Researcher: The target is the probable molybdenum cofactor guanylyltransferase from Clostridium.

Target sequence: MEISALVLVGGKSRRMNGNNKAFLKFENKSFIEKITDQLTEFHNIYISVDDKEKYKNLNFVLLEDICKDIGPMGGIYSALKAIDEKYIFVTACDMPKITKEFAQFICNSITEDIQCVVTQDEEGRIYPLAGVYSKDIIYIIEEMIKQKDYKLLNLIKRAKSKIISLSDTKFNKNILDNINNLEQYDKLEIKK

Starting minibinder: SVKHNPRLRKARIRELLRIARELQAIQRRDGGGSPADRAEFDRARQEAVELLDYNYRYGGQDQ

Co-folded model of the target and the binder:
Amino acid sequence: MEISALVLVGGKSRRMNGNNKAFLKFENKSFIEKITDQLTEFHNIYISVDDKEKYKNLNFVLLEDICKDIGPMGGIYSALKAIDEKYIFVTACDMPKITKEFAQFICNSITEDIQCVVTQDEEGRIYPLAGVYSKDIIYIIEEMIKQKDYKLLNLIKRAKSKIISLSDTKFNKNILDNINNLEQYDKLEIKK
Amino acid sequence: SVKHNPRLRKARIRELLRIARELQAIQRRDGGGSPADRAEFDRARQEAVELLDYNYRYGGQDQ
Repeated sequence: MEISALVLVGGKSRRMNGNNKAFLKFENKSFIEKITDQLTEFHNIYISVDDKEKYKNLNFVLLEDICKDIGPMGGIYSALKAIDEKYIFVTACDMPKITKEFAQFICNSITEDIQCVVTQDEEGRIYPLAGVYSKDIIYIIEEMIKQKDYKLLNLIKRAKSKIISLSDTKFNKNILDNINNLEQYDKLEIKK
Repeated sequence: SVKHNPRLRKARIRELLRIARELQAIQRRDGGGSPADRAEFDRARQEAVELLDYNYRYGGQDQ
């Protein structure tokens, strides 16, 4: 199955202390480099951005999130409408610990007619921006936009979704850690 | 034009993305490709993005 990857770069959390989060360093690579290095086995790697000009020096195909102000659902929607692939693996630039093995696991969990595969932790937190989405959900997203409902959790509820408990897998939820502020970033860098 | 014919547009996008993947693989190996390789990647990417933007804006009207 040919599946492509989408990395969301943008939205309300794209900057931290005046710096673009995509270019923050972790283990001597930018967040975007760390993440895209884990996605090289996907058919295509797309980067969802708010402004293609800001990211023109990245060596990836850039997709503009034209549905601004509706959160990450806008980036997912824009990509699914633009690309030809039936499925796309979605992650965000603020999850620099994501691994190739996790991405492959999610994609290998697709079965016939499943529109979305995501995971949840033992506390029931679902991780929508570390999952796979089918082109078949475009009509669901369009209906949600008409209703001004931009919550990815509601998208997952409406879609034919597989929600996998991380406790049933070999993966630790720390691979899905978000880095959203300087305190979290400092703790990440201090481990070196 | 290629842009206005859905079949030709999709085929062109697939070809441009294939070219971009091959050039990305070269760039990822051993410190990147030649300046000519980088320029070819930029040209393929730019056209692919223009056609993908067209899909997004008008692809739902391809009937």

Modeller: All structures and binding effects here are computed predictions, not laboratory measurements.

Researcher: Is predicted binding lower or higher after the binder mutations p.Arg21Glu and p.Arg57Lys?

Modeller: Lower, so the starting design remains the baseline. In helix 1, Arg21 rests against target His43 and hydrogen-bonds to target Asn44; in helix 2, Arg57 grazes target Ile66. The variant cannot be placed reliably, and neither mutation can be blamed alone.

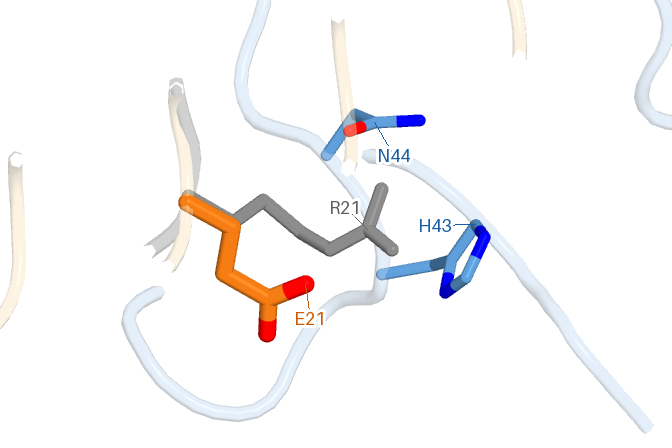
Binder p.Arg21Glu overlaid on the baseline pose, with the old side chain gray, the new orange, and target His43 and Asn44 blue. These views use one predicted model apiece and draw its polar contacts as dashes; the discussion ignores those that don't recur across predictions.

Researcher: Would the p.Arg14Met design outcompete the baseline for the target?

Modeller: No, it is predicted to lose. Arg14, in helix 1, forms a salt bridge with target Asp84. Neutral methionine cannot pair charges, which may explain the loss, though its placement is uncertain.

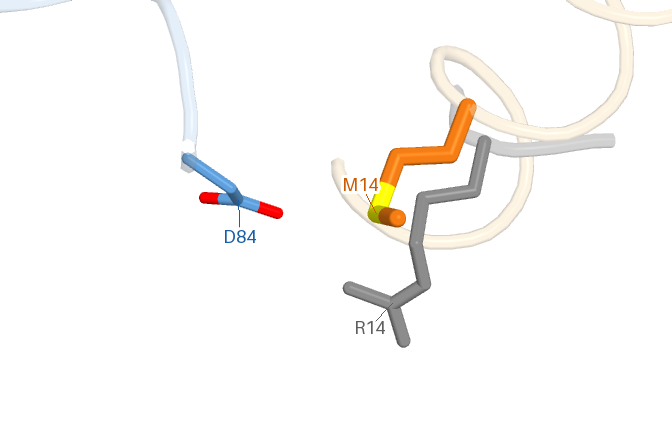
Binder p.Arg14Met beside target Asp84.

Researcher: Is a design with p.Leu17Gln and p.Gln24Ile a stronger binder or a weaker one?

Modeller: A weaker one, as modelled. On helix 1, Leu17 nestles against target Asn44 and Val61, while Gln24 hydrogen-bonds to the backbone of target Asn59. Swapping their nonpolar and polar characters could spoil either interaction, but no dependable pose shows which.

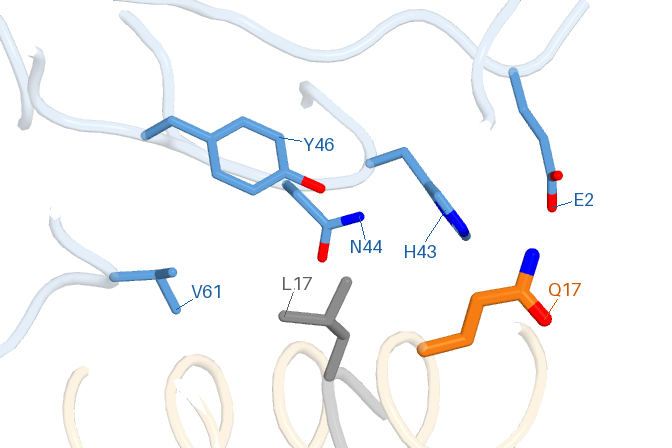
Binder p.Leu17Gln overlaid on the baseline pose, near target Asn44, Tyr46 and Val61.

Researcher: Would you expect p.Arg21Gln to loosen the binder's hold?

Modeller: Yes, I expect it to loosen. No clear bound arrangement emerges. Glutamine can hydrogen-bond but, like glutamate, may lack the reach or positive charge that suits arginine to target His43 and Asn44.

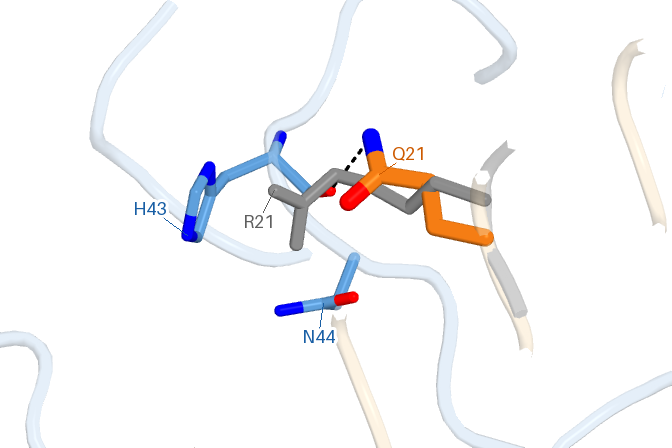
Binder p.Arg21Gln beside target His43 and Asn44.

Researcher: Is binding lower or higher after p.Tyr56Ala?

Modeller: Much higher in the prediction, and this becomes the baseline. On helix 2, Tyr56 lies against target Ile66, Tyr77, Ser78 and Lys81; alanine meets target Ile66, Lys81 and Ala82. Binder Val49 also gains contact with target Val61 and Leu62, suggesting that less bulk lets the helix seat better.

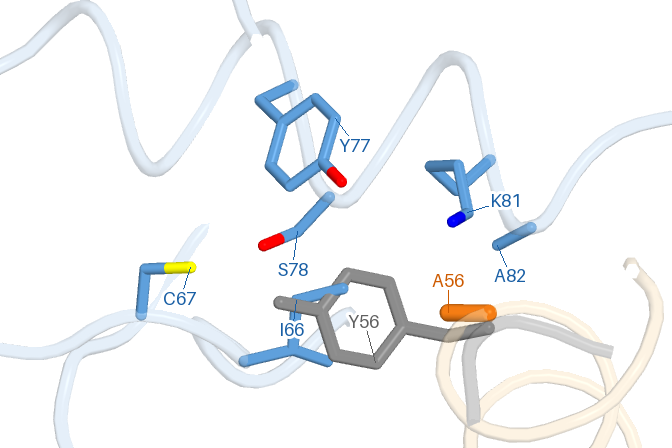
Binder p.Tyr56Ala among target Ile66, Tyr77, Ser78, Lys81 and Ala82.

Researcher: Would p.Ala56Arg outcompete this new baseline?

Modeller: No, it is expected to lose. Arginine keeps alanine's partners and adds target Ser78, but binder Val49 loses target Val61 and Leu62. A large side chain again seems to hinder packing nearby.

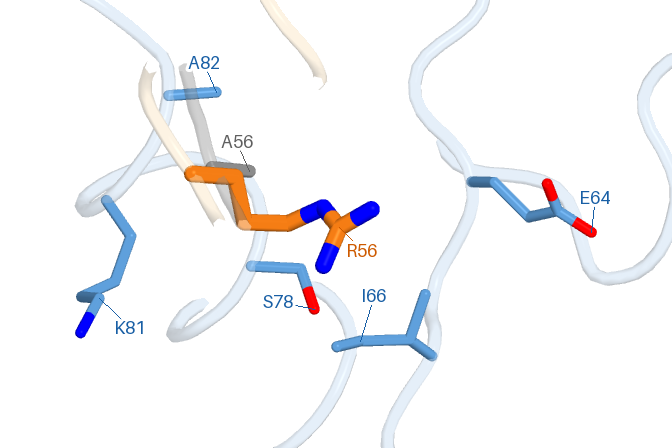
Binder p.Ala56Arg among target Ile66, Ser78, Lys81 and Ala82.

Researcher: Does p.Phe41Trp make a stronger binder or a weaker one?

Modeller: Neither; predicted binding is equivalent, so Phe41 stays. This helix 2 residue touches target Asn59. Tryptophan's larger ring also reaches target Phe60, without evident benefit.

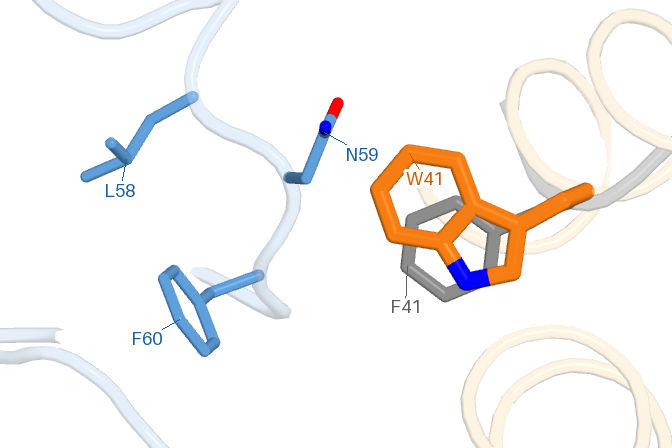
Binder p.Phe41Trp near target Leu58, Asn59 and Phe60.

Researcher: Would p.Lys10Arg with p.Arg45Asn loosen the hold?

Modeller: No, the modelled hold is about the same, and neither is kept. Either residue at position 10, in helix 1, just brushes target Asp84. In helix 2, Arg45 hydrogen-bonds to the target's Lys56 backbone and leans on its Phe60 and Val61. Asparagine keeps the Val61 contact and bonds to the Phe60 backbone, perhaps compensating.

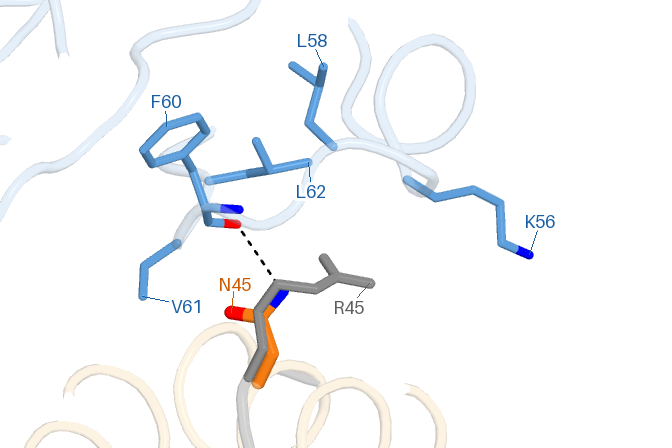
Binder p.Arg45Asn near target Lys56, Phe60 and Val61.

Researcher: Does binding fall or rise with p.Arg57Phe?

Modeller: It is predicted to fall sharply. In this baseline, Arg57 forms a salt bridge with target Glu64 and touches target Ile66. Phenylalanine retains only Ile66, and binder Val49 loses target Val61 and Leu62. An uncharged ring may fit poorly beside this acidic stretch.

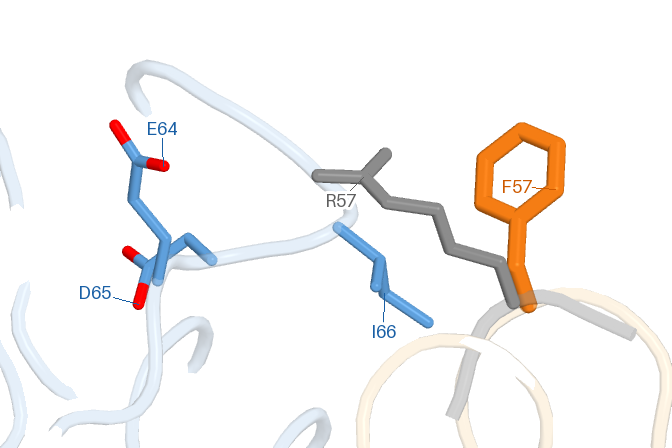
Binder p.Arg57Phe beside target Glu64, Asp65 and Ile66.

Researcher: Would the p.Phe41Leu design outcompete the baseline?

Modeller: Plausibly not; they look evenly matched in the predictions, so the baseline stands. Leucine gives up target Asn59 and finds no steady partner, while binder Arg45 shifts its backbone bond from target Lys56 to Asn59. The ring appears dispensable.

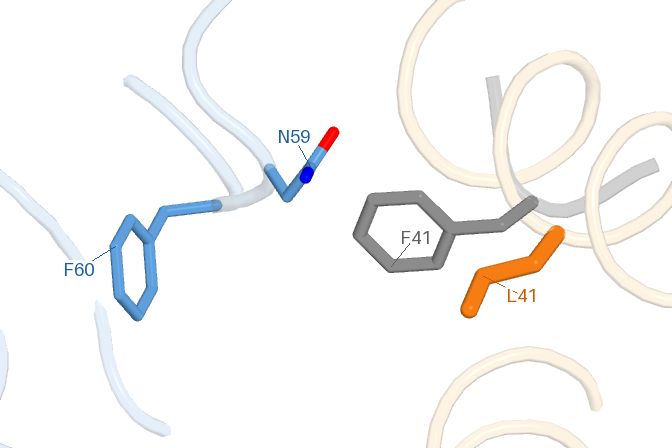
Binder p.Phe41Leu near target Asn59 and Phe60.

Researcher: Which describes p.Leu17Ile with p.Leu52Trp: stronger or weaker?

Modeller: Far weaker, by prediction. Leu17 sits against target Asn44, Tyr46 and Val61, and helix 2's Leu52 against target Tyr46, Leu63 and Ala82. Altered branching or tryptophan's bulk might disrupt this shared patch, but the variant has no trustworthy pose.

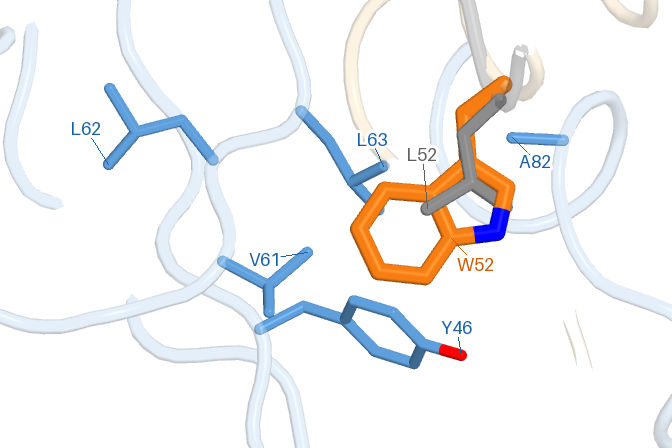
Binder p.Leu52Trp overlaid on the baseline pose, near target Tyr46, Leu63 and Ala82.

Researcher: Would you expect p.Leu17Gln with p.Arg45Gln to loosen the hold?

Modeller: Yes, the predicted hold loosens greatly. Gln17 keeps target Asn44 and Val61 but loses Tyr46. Gln45 bonds to the target backbone at Phe60 instead of Lys56, touching its Val61 and Leu62. This design alone cannot separate their effects.

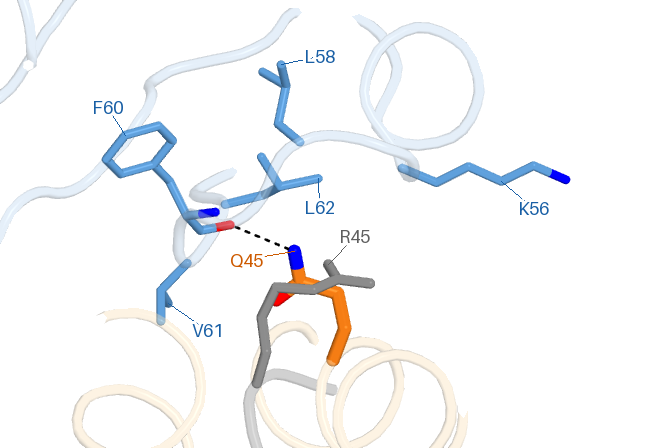
Binder p.Arg45Gln near target Lys56, Phe60, Val61 and Leu62.

Researcher: Is binding lower or higher after p.Leu17His?

Modeller: Much lower, as computed. Histidine touches target Asn44 and Tyr46, even hydrogen-bonding to the latter, but loses target Val61. Binder Arg57 also loses its salt bridge. A polar ring seems a poor substitute for leucine's hydrophobic fit.

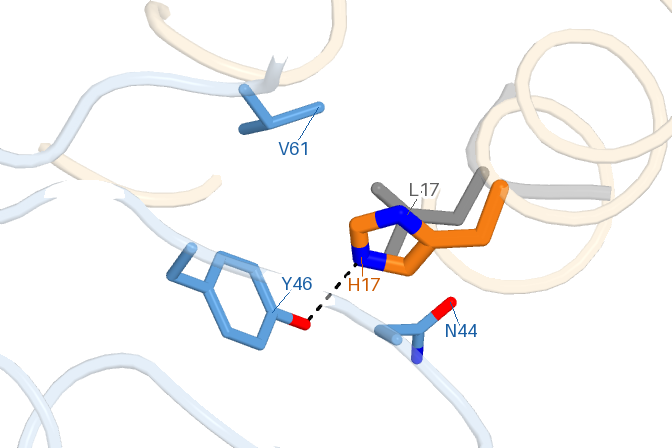
Binder p.Leu17His beside target Asn44, Tyr46 and Val61.

Researcher: Would p.Leu17Gln alone outcompete the baseline?

Modeller: No, the prediction has it losing. Glutamine hydrogen-bonds to target Asn44 and Tyr46 but gives up packing against Tyr46 and Val61, apparently a poor trade. The drop is smaller than with p.Arg45Gln included, suggesting that mutation adds a cost in the pair.

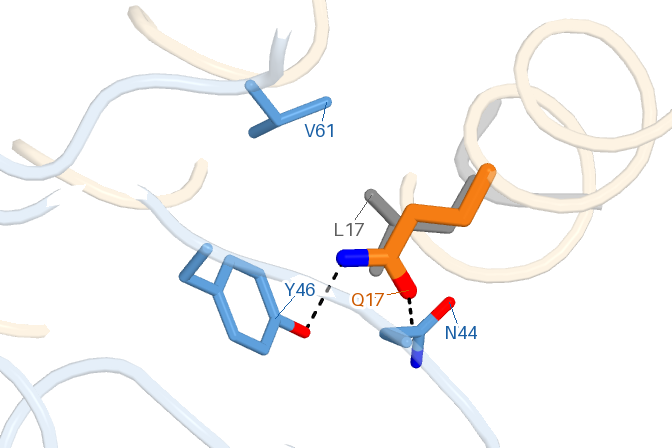
Binder p.Leu17Gln beside target Asn44, Tyr46 and Val61.

Researcher: Do p.Gly33Leu and p.Gln46Asp give a stronger binder or a weaker one?

Modeller: A stronger one, as modelled, and both join the baseline. Neither loop position 33 nor helix 2 position 46 steadily touches the target, before or after, so direct contacts do not explain it. Elsewhere, binder Lys10 gains target Asp84, and binder Gln27 and Arg38 gain target Asn59. Binder Arg57 loses its salt bridge, which therefore seems inessential.

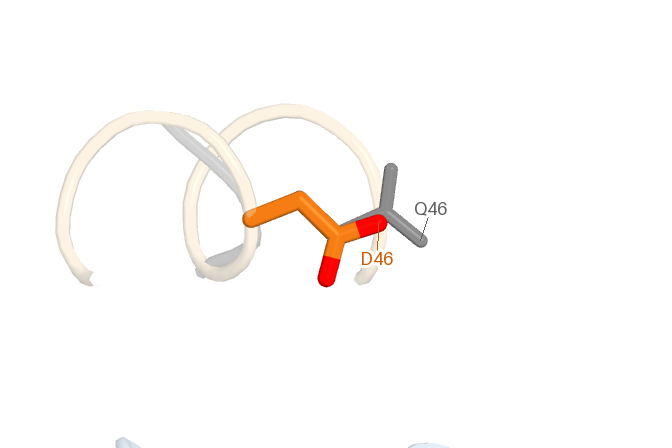
Binder p.Gln46Asp, with no target residue close enough to draw.

Researcher: Would p.Arg21Phe with p.Ala56Ile loosen this baseline's hold?

Modeller: Yes, it is predicted to loosen. Phe21 touches target Ile45, replacing arginine's contacts with target His43 and Asn44. Ile56 keeps target Ile66 and Ala82 but exchanges Lys81 for Ser78. The lost hydrogen bond, the added bulk or both could matter.

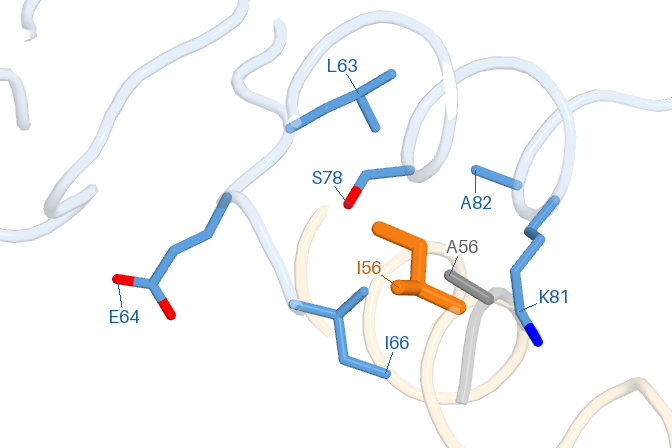
Binder p.Ala56Ile among target Ile66, Ser78, Lys81 and Ala82.

Researcher: Is binding lower or higher with p.Leu17His and p.Leu52Val?

Modeller: Far lower in the prediction. His17 keeps leucine's partners and hydrogen-bonds to target Asn44 and Tyr46, while binder Arg21 loses its bond to Asn44. The shorter Val52 retains target Tyr46 but misses Leu63 and Ala82. Both mutations may erode the hydrophobic fit.

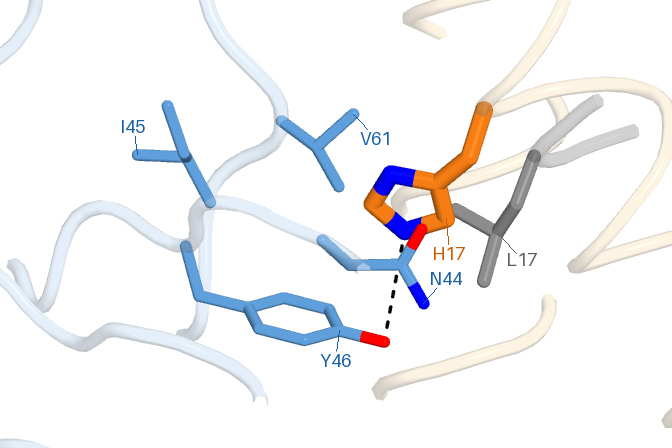
Binder p.Leu17His near target Asn44, Ile45, Tyr46 and Val61.

Researcher: Would a design with p.Arg45Phe and p.Arg57Tyr outcompete the baseline?

Modeller: No, it is expected to lose heavily. Here Arg45 hydrogen-bonds to the target backbone at Lys56, Leu58 and Phe60, which phenylalanine's side chain cannot do, and Arg57 rests on target Ile66. With no reliable placement for the variant, the cause stays uncertain.

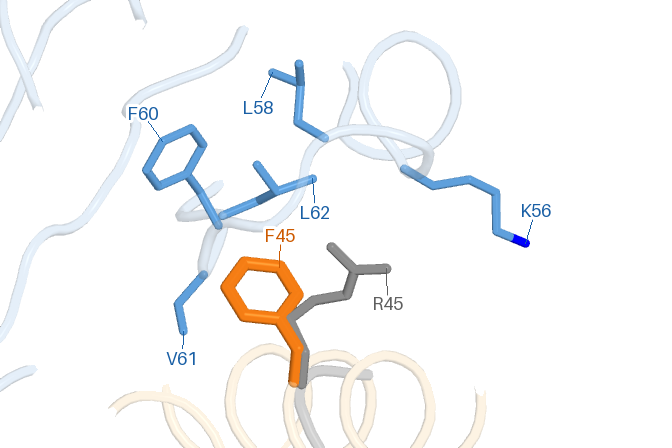
Binder p.Arg45Phe overlaid on the baseline pose, near target Lys56, Leu58 and Phe60.

Researcher: Which design ranks highest overall?

Modeller: The one carrying p.Gly33Leu, p.Gln46Asp and p.Tyr56Ala. It is predicted to bind far better than the start, with a confidently modelled interface.

Final sequence: SVKHNPRLRKARIRELLRIARELQAIQRRDGGLSPADRAEFDRARDEAVELLDYNARYGGQDQ

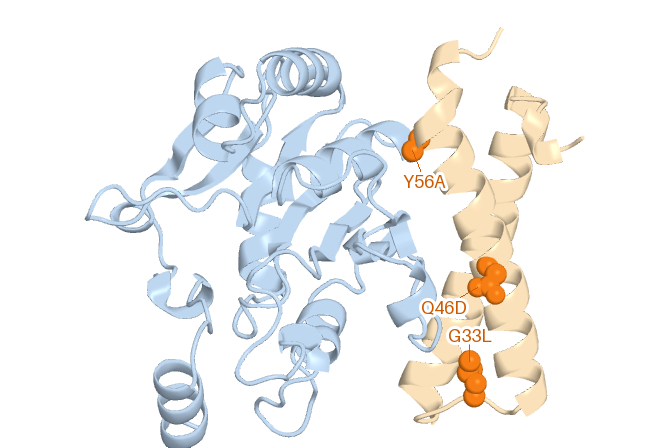
The final complex, with the target pale blue, the binder pale orange and side chains differing from the start as orange spheres.

Researcher: What does this target want from a binder?

Modeller: The predictions favor leucine at binder position 17, against target Tyr46 and Val61, and small alanine at 56, against target Ile66, Lys81 and Ala82. Leucine also looks suitable at 52, though that evidence comes from paired mutations.

Around these, they favor arginine at binder positions 14, 21 and 57, near target Asp84, Asn44 and Ile66 respectively. Position 45 seems to suit a donor to the target's backbone, with arginine the safest choice. Binder Leu33 and Asp46 help as a pair, while position 41 accepts phenylalanine, tryptophan or leucine.

They argue against polar residues at 17, even ones that add hydrogen bonds, bulk at 56 and phenylalanine at 57.